Engineer: The target is uridine kinase from Bacillaceae, perhaps one domain of it: MGEFPLILSIAAISGGGKTTVAKRLAAHLNDGVKIVHYDDYQLTGPSDFGNWAVSSGDNNDWDVSPIVKEINLHIKNREVKYIILDYPFSYLHAQLKDLISISIFIDTPLDIAMARRLIRENYTTVDMIKIDSQIYLDRGRKAYQIMIEKVKPSADIVIDGALSVEAITQKLVNIIRSKSLNER
The starting minibinder, a small helical protein, is this: MKEKLLELLEEVIEILENNKFDEISREFMFEIYEIVDELDDNDELSDEAVFKFYPFMIRYKKAKDSSRDKKKSKKNVKKALKFAKEFYELLKK

Folding the sequences together gives this model.
């Protein structure tokens, strides 16, 4: 019997480690793995993410059809055993919730995520840092809090985002392998 | 082959509607999957039909995996039934 691929959603706030963990998990699984990165698409939706997050915050405002199409292409490929969605909304989008097998939320403290974003960004002036920091204080922090409050309870598994990438990855590998054995 | 699939789906839908999820054997579901897989490989299924079949299978698997949590299992069975009916109606077109 051919089996459907296991479709894993990995969610976190920006700076929370979802893309890094998705890539490391794929490397550990090694064979039959596809990653779908939400950030690779220019999705139609609200023009201002921060304002959307603090106002309606309705995940269905985003058109995820390109992601759904990519997932379905991978489902049809018999060599694909795992699909990893580097994707921030867990089960909250109607078009994706019924395709996701298991949702993981990497629960990274806001201060750690902020520090990781500062390290990662290519700031060329102190004024750029000040502007971004003020935007964060004005509304970005609240938007991340709202996202955590909505998305984290939706997830099947919550993992401490302060752990190392390797520790998080090993926990996910163990969960995936245990679930695969139970389904056989 | 398509006629056989419709018969099997009618049986699955009746079993789920009568709250008899536990009576569905692995072999029965394997037969459904094999027929759908073959029809899809032969381009005999619309993309729309395929897009309903996979959510049905995922919700069925979640129902089986959550059998020890009655509330969660019942929710997954209800969803599986919804998608099975939608898939069935698309096949009849």
């Amino acid at each position: 019997m051919g089996e459907f691929p296991l479709i894993l959603s990995i969610a976190a706030i920006s700076g929370g480690g979802k893309t890094t963990v998705a890539k490391r998990l794929a490397a550990h699984l090694n064979d039959g793995v596809k990653i779908v990165h939400y950030d690779d698409y220019q999705l139609t939706g609200p023009s201002d993410f921060g304002n959307w997050a603090v106002s309606s915050g309705d995940n269905n405002d985003w058109d995820v059809s390109p992601i759904v199409k990519e997932i379905n292409l991978h489902i049809k490929n018999r060599e694909v055993k795992y699909i990893i969605l580097d994707y921030p909304f867990s089960y909250l989008h109607a078009q994706l919730k019924d395709l996701i097998s298991i949702s993981i939320f990497i629960d990274t403290p806001l201060d750690i995520a902020m520090a990781r974003r500062l390290i990662r960004e290519n700031y060329t002036t102190v004024d750029m840092i000040k502007i971004d920091s003020q935007i964060y204080l004005d509304r970005g922090r609240k938007a991340y809090q709202i996202m955590i409050e909505k998305v984290k309870p939706s997830a099947d598994i919550v993992i401490d985002g302060a752990l190392s990438v390797e520790a998080i990855t090993q926990k996910l590998v163990n969960i995936i392998r245990s679930k695969s054995l139970n389904e056989r | 082959m398509k006629e056989k699939l419709l018969e099997l789906l009618e049986e699955v839908i009746e079993i789920l509607e009568n709250n008899k999820f536990d009576e569905i054997s692995r072999e029965f579901m394997f037969e459904i999957y094999e027929i759908v897989d073959e029809l899809d490989d032969n381009d005999e299924l619309s993309d729309e039909a395929v897009f309903k079949f996979y959510p049905f299978m995922i919700r069925y698997k979640k129902a089986k995996d959550s059998s020890r949590d009655k509330k969660k299992s019942k929710k997954n069975v209800k969803k599986a039934l919804k998608f099975a009916k939608e898939f069935y109606e698309l096949l009849k077109k």
Which part of the target is in play?

Analyst: A mixed surface. M1, G2, E3, F4 and P5 lie in the N-terminal loop, followed by strand residue I7. Beside them are helix residues N72, I75 and K76, then loop residues R78, Y91, K97, D98, L99, I100 and S101. K179, N182, E183 and R184 lie near the C-terminus. So greasy side chains sit among charges of both signs. All structures and outcomes discussed here are computed predictions; none has been measured.

Engineer: Start with K to N at position 62, on helix 3. What does losing that lysine do?

Analyst: Predicted affinity is lower, so the starting design remains the incumbent. Neither version has a confidently placed interface, so no contact can explain the drop. The mutation does swap a long, positive side chain for a short, neutral one, which may matter.

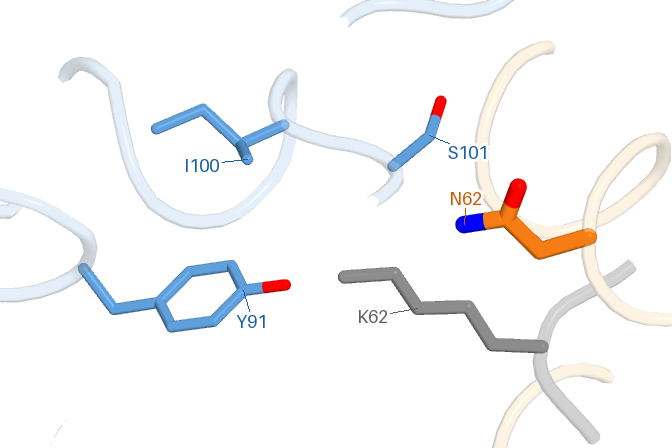
K to N at position 62, with the old side chain gray, the new one orange and target residues Y91, I100 and S101 blue. Dashes in these pictures mark polar contacts in a single prediction; the text counts only contacts that most of the models share.

Engineer: The next mutant has three mutations: D to H at position 40 on helix 2, D to A at position 65 on helix 3, and F to P at position 83 on helix 4.

Analyst: The modelled interface deteriorates, and the incumbent stays. Again there is no reliable pose before or after. Proline generally fits poorly inside a helix, so it is a plausible culprit, but the three mutations came together and none can be singled out.

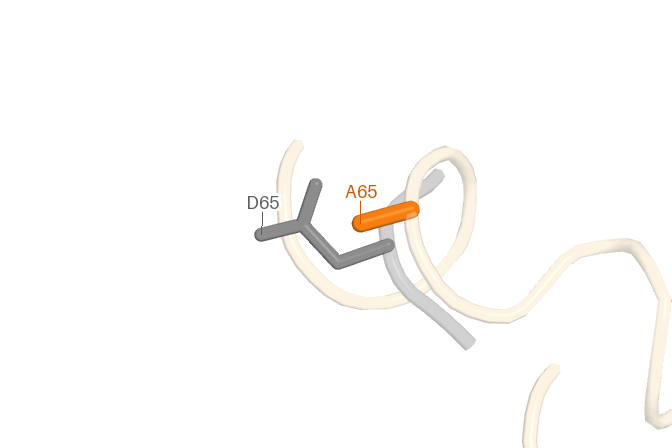
D to A at position 65, with the old binder laid onto the new pose; no target residue is close enough to be drawn.

Engineer: Take position 83 alone, then: F to L.

Analyst: Predicted affinity is lower, and the incumbent is unchanged. Leucine is still greasy but lacks the flat aromatic ring, which may be what is missed. Without a trustworthy pose, that remains a guess.

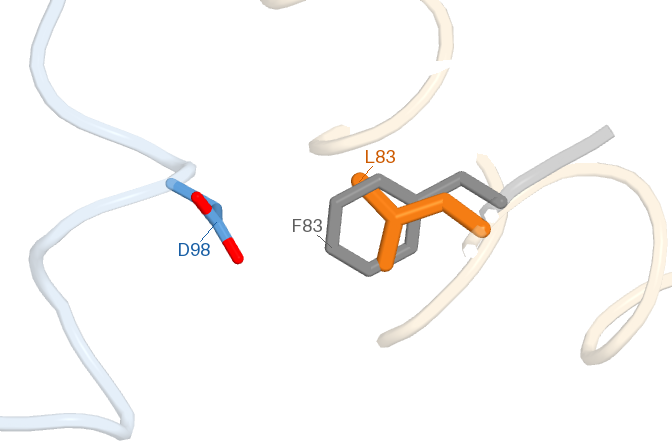
F to L at position 83, with target residue D98.

Engineer: And F to V at the same position?

Analyst: This one also ranks worse, with lower predicted affinity, so the incumbent holds. Valine is smaller still and equally non-aromatic. Both single mutations fit the idea that position 83 favors phenylalanine, though no dependable contacts are available to show why.

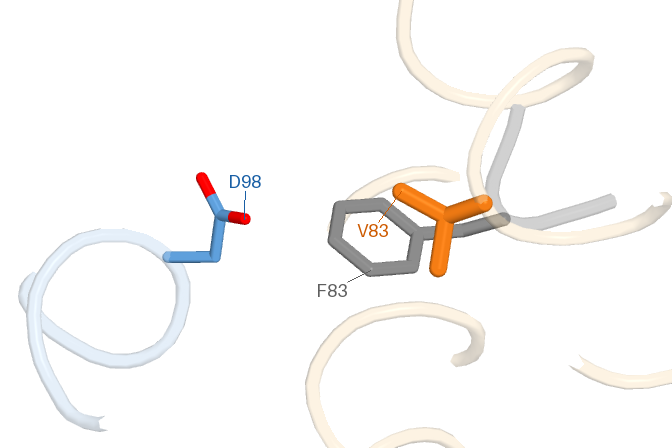
F to V at position 83, with target residue D98.

Engineer: Back to helix 3: R to N at position 59.

Analyst: The modelled interface deteriorates, and the incumbent stays. The mutation removes a positive charge, a likely cost near an acidic residue such as D98, but the uncertain pose cannot confirm it.

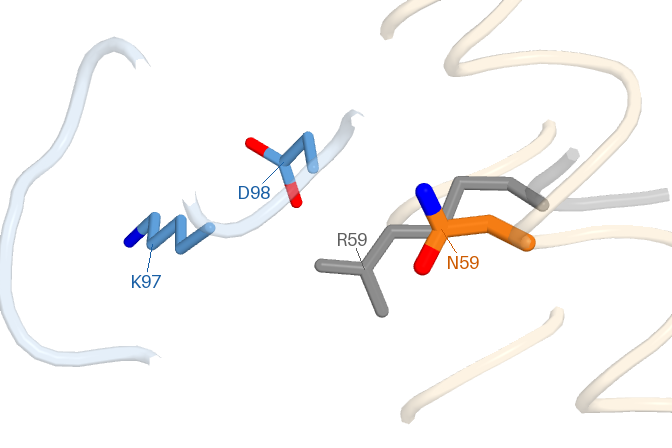
R to N at position 59, with target residues K97 and D98.

Engineer: Now F to N at position 30, on helix 2. That trades a large greasy ring for a small polar group.

Analyst: Predicted affinity is far higher, and this mutant becomes the incumbent. It also brings a confident pose, so contacts can now be read. Oddly, N30 itself has no lasting contact with the target, so the contacts do not explain the gain.

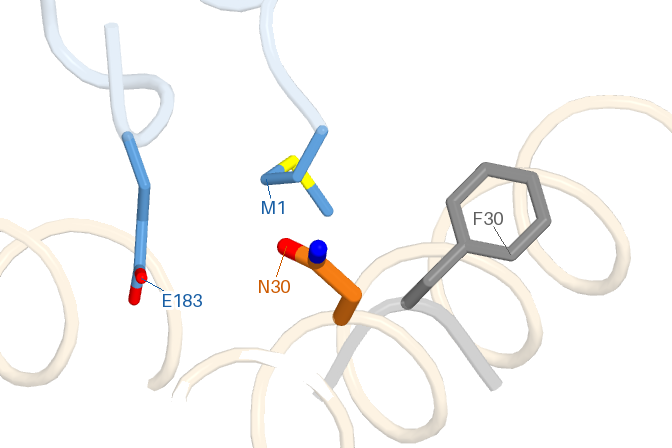
F to N at position 30, with target residues M1 and E183.

Engineer: On that background, three mutations together: M to K at position 29 on helix 2, and M to Y at position 57 and I to W at position 58 on helix 3.

Analyst: The modelled interface deteriorates badly, and the incumbent stays. In the incumbent, M57 rests against M1 and F4, and I58 against S101, while M29 has no stable contact. The mutant loses its confident pose altogether. Larger side chains at 57 and 58 may not fit, but the added charge at 29 could equally contribute.

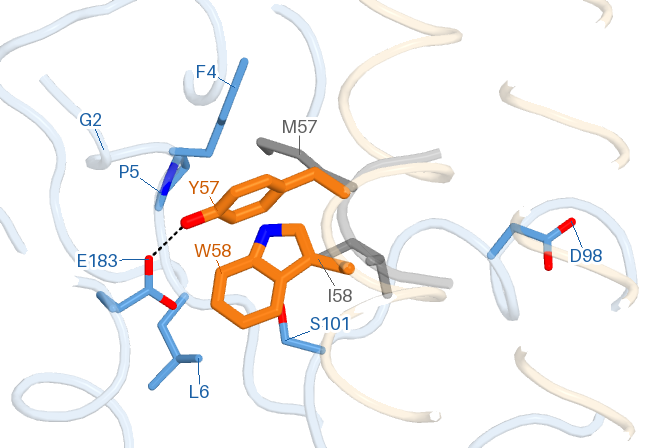
I to W at position 58 and M to Y at position 57, with target residues G2, F4, P5, L6, D98, S101 and E183.

Engineer: K to Q at position 61, also on helix 3. Length is similar, but the charge goes.

Analyst: Predicted affinity is much lower, and the incumbent is kept. K61 makes only a glancing contact with N182, yet the mutant has no confident pose. Losing the positive charge is the obvious chemical change, though so slight a contact does not account for so large a drop.

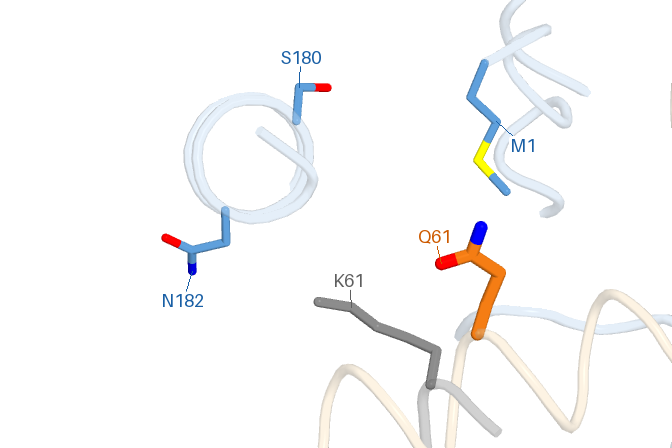
K to Q at position 61, with target residues M1, S180 and N182.

Engineer: Y to N at position 33, on helix 2?

Analyst: A large loss: the modelled interface is far worse, and the incumbent stays. Y33 packs against M1, whereas N33 only grazes G2. Elsewhere, V50 lets go of K76 and M57 of M1. The smaller, polar asparagine probably offers too little greasy surface here.

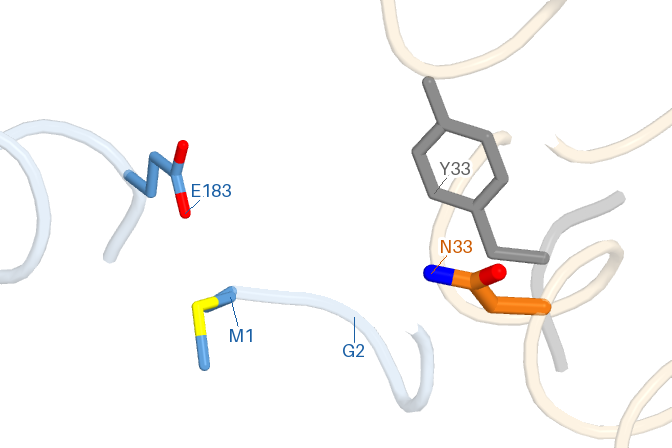
Y to N at position 33, with target residues M1, G2 and E183.

Engineer: Y to F at position 54, on helix 3, removes just one hydroxyl.

Analyst: Predicted affinity falls sharply, and the incumbent remains. Y54 packs against F4, P5, I7, I75 and L99, and its side chain hydrogen-bonds to the backbone of P5. F54 keeps only F4 and I75. D40 also loses its salt bridge with K76, and V50 its packing on F4. Y33 and I58 gain contact with F4, evidently without compensating. Phenylalanine has no hydroxyl to make that hydrogen bond, which probably accounts for part of the loss.

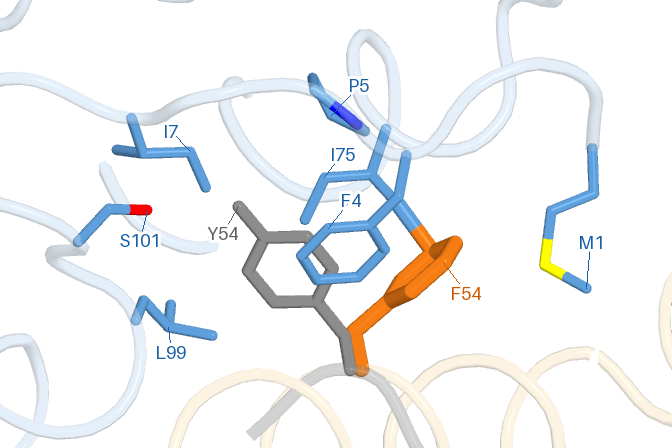
Y to F at position 54, with target residues M1, F4, P5, I7, I75, L99 and S101.

Engineer: Try the same Y to F at position 54 alongside I to V at position 58 and K to R at position 64, all on helix 3.

Analyst: This time predicted affinity is higher, and the mutant becomes the incumbent. The pose shifts. F54 now packs against F4, N72, I75 and K76; V58 swaps S101 for F4, D98 and L99; and R64, where lysine had no stable contact, forms a salt bridge with E183. R26 also gains side-chain hydrogen bonds to the backbone of N182 and E183. The same phenylalanine does badly alone, so its partners seem to matter, but the credit cannot be divided among them.

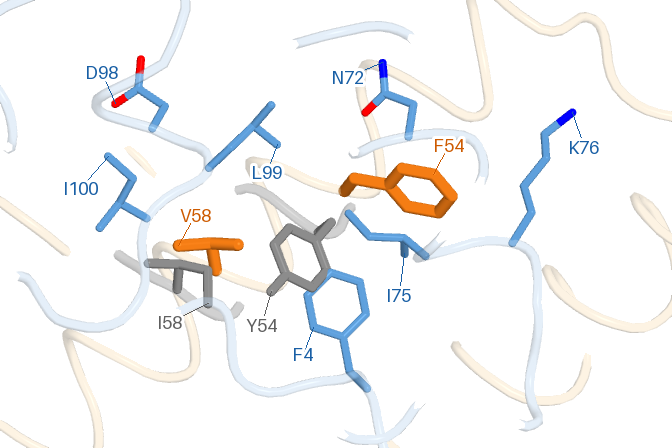
Y to F at position 54 and I to V at position 58, with target residues F4, N72, I75, K76, D98, L99 and I100.

Engineer: E to D at position 38, on helix 2. Same charge, shorter side chain.

Analyst: Predicted affinity is about level, so the incumbent stays. Neither side chain has a lasting contact with the target, which fits the flat result. R26 picks up packing on R184, with no visible benefit.

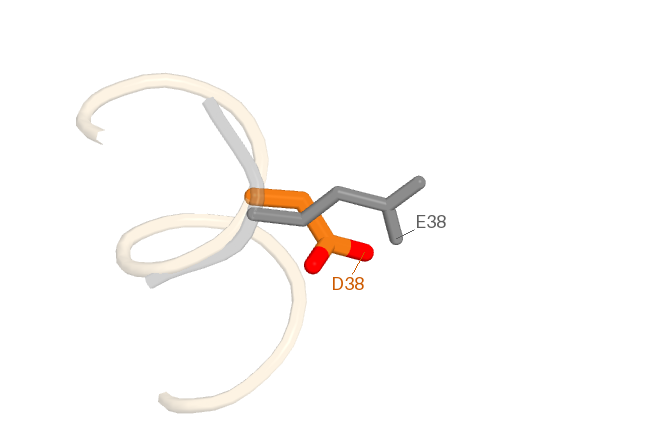
E to D at position 38; no target residue is close enough to be drawn.

Engineer: Revisit Y to N at position 33, now in the shifted pose.

Analyst: The modelled interface neither improves nor deteriorates noticeably, and the incumbent is retained. Y33 packs on E3 and F4, and N33 loses both. Yet V50 and F53 gain contact with F4, and F54 reaches I7 while giving up N72 and K76. Those greasy gains may offset the lost ring, so the value of tyrosine here depends on its surroundings.

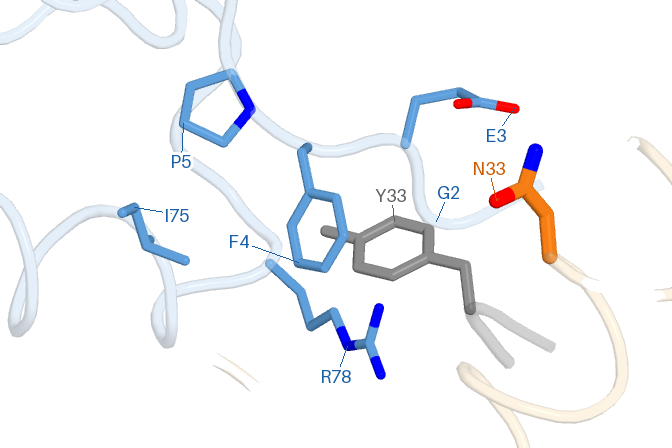
Y to N at position 33, with target residues G2, E3, F4, P5, I75 and R78.

Engineer: D to L at position 37, on helix 2. Does an acid beat a greasy side chain there?

Analyst: No: the modelled interface improves with leucine, and this mutant is the new incumbent. D37 has a salt bridge with R78; L37 gives that up but still packs against the same arginine. Y33 also gains a side-chain hydrogen bond to the backbone of I75, while D47 loses its salt bridge with K76. Perhaps greasy contact with the long arginine side chain is worth more here than another acid.

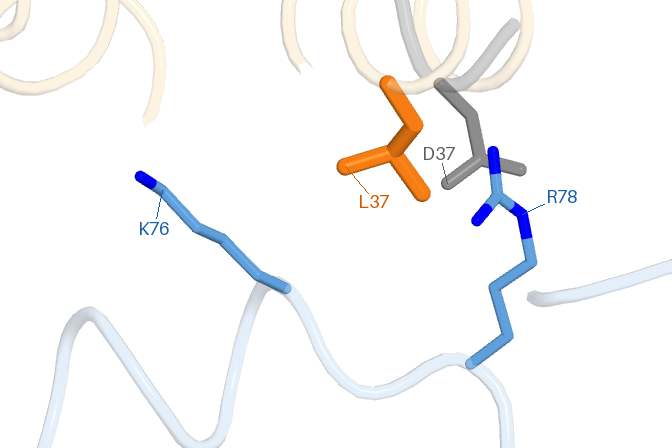
D to L at position 37, with target residues K76 and R78.

Engineer: N to G at position 19, in a loop?

Analyst: Predicted affinity barely moves, and the incumbent stays. Neither residue has a stable target contact. R26 loses its hydrogen bond to the backbone of E183, but the ranking hardly registers it.

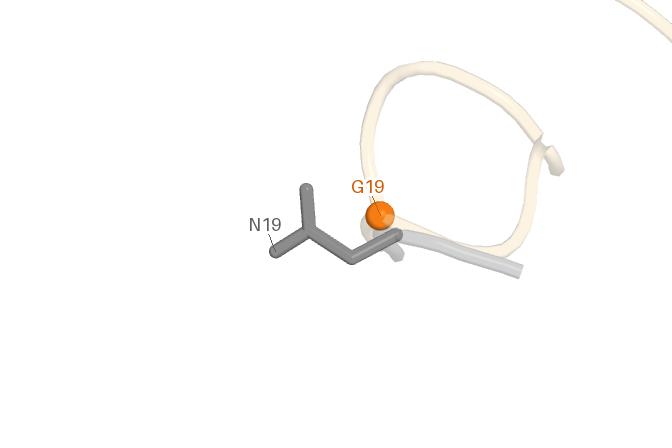
N to G at position 19; no target residue is close enough to be drawn.

Engineer: Three at once: E to R at position 34 on helix 2, with V to G at position 50 and K to R at position 62 on helix 3.

Analyst: Overall, predicted affinity is essentially unchanged, and the incumbent holds. E34 gives up a salt bridge with R78, and R34 packs on M1 instead. V50 had only a marginal contact with K76, and G50 has none. R62 keeps the packing on S101 and the hydrogen bond to the backbone of I100, adds one to the backbone of K97, and packs on Y91 rather than hydrogen-bonding to it. Keeping a positive charge at 62 may help, but gains and losses are mixed together.

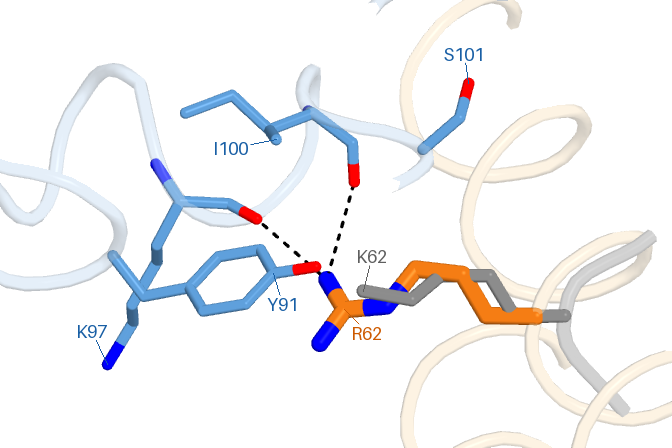
K to R at position 62, with target residues Y91, K97, I100 and S101.

Engineer: F to Q at position 51, on helix 3?

Analyst: Predicted affinity stays about the same, so the incumbent is not replaced. F51 packs against N72, and Q51 only brushes it. That neighbor is polar, so a greasy ring may earn little there.

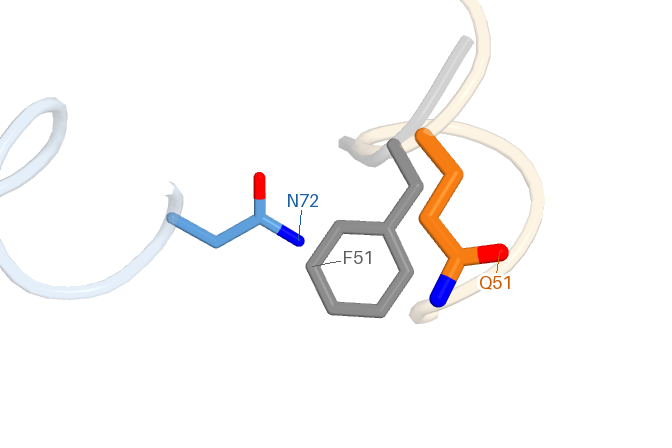
F to Q at position 51, with target residue N72.

Engineer: Which design stands at the end?

Analyst: The mutant with leucine at position 37 does. It also carries N30, F54, V58 and R64, and its predicted affinity is far higher than the starting design's. Its sequence: MKEKLLELLEEVIEILENNKFDEISREFMNEIYEIVLELDDNDELSDEAVFKFFPFMVRYKKARDSSRDKKKSKKNVKKALKFAKEFYELLKK

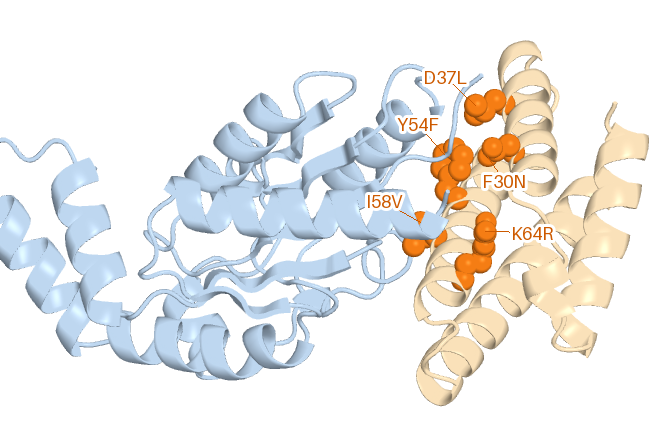
The whole modelled complex, with the target pale blue, the binder pale orange, and side chains that differ from the start as orange spheres.

Engineer: So what does this target want from a binder?

Analyst: The predictions favor a greasy center with charges matched around it. On helix 3, F54, M57 and V58 cover F4, with F54 reaching I75 and V58 reaching L99. Phenylalanine at 54 is favored only together with V58 and R64; alone, on the earlier background, it does badly.

Around that center, put acids toward K76 and R78, as D40, D41 and E34 do, and bases toward D98 and E183, as R59 and K61 do. Neutral replacements at 59, 61 and 62 all rank worse, though those at 59 and 62 were tried only before a confident pose existed. E34 looks less essential, since its reversal to arginine is tolerated in a combined mutant.

Position 37 favors leucine over an acid, even beside an arginine. Position 83 favors phenylalanine over leucine or valine. Position 30 strongly favors asparagine over phenylalanine, for reasons the contacts leave open. Tyrosine at 33 matters in one pose and hardly in the next, while 19, 38 and 51 tolerate the changes tried.

What to avoid is stripping positive charge from helix 3, and adding bulk at 57 and 58 along with a charge at 29, though that last warning rests on a single combined mutant.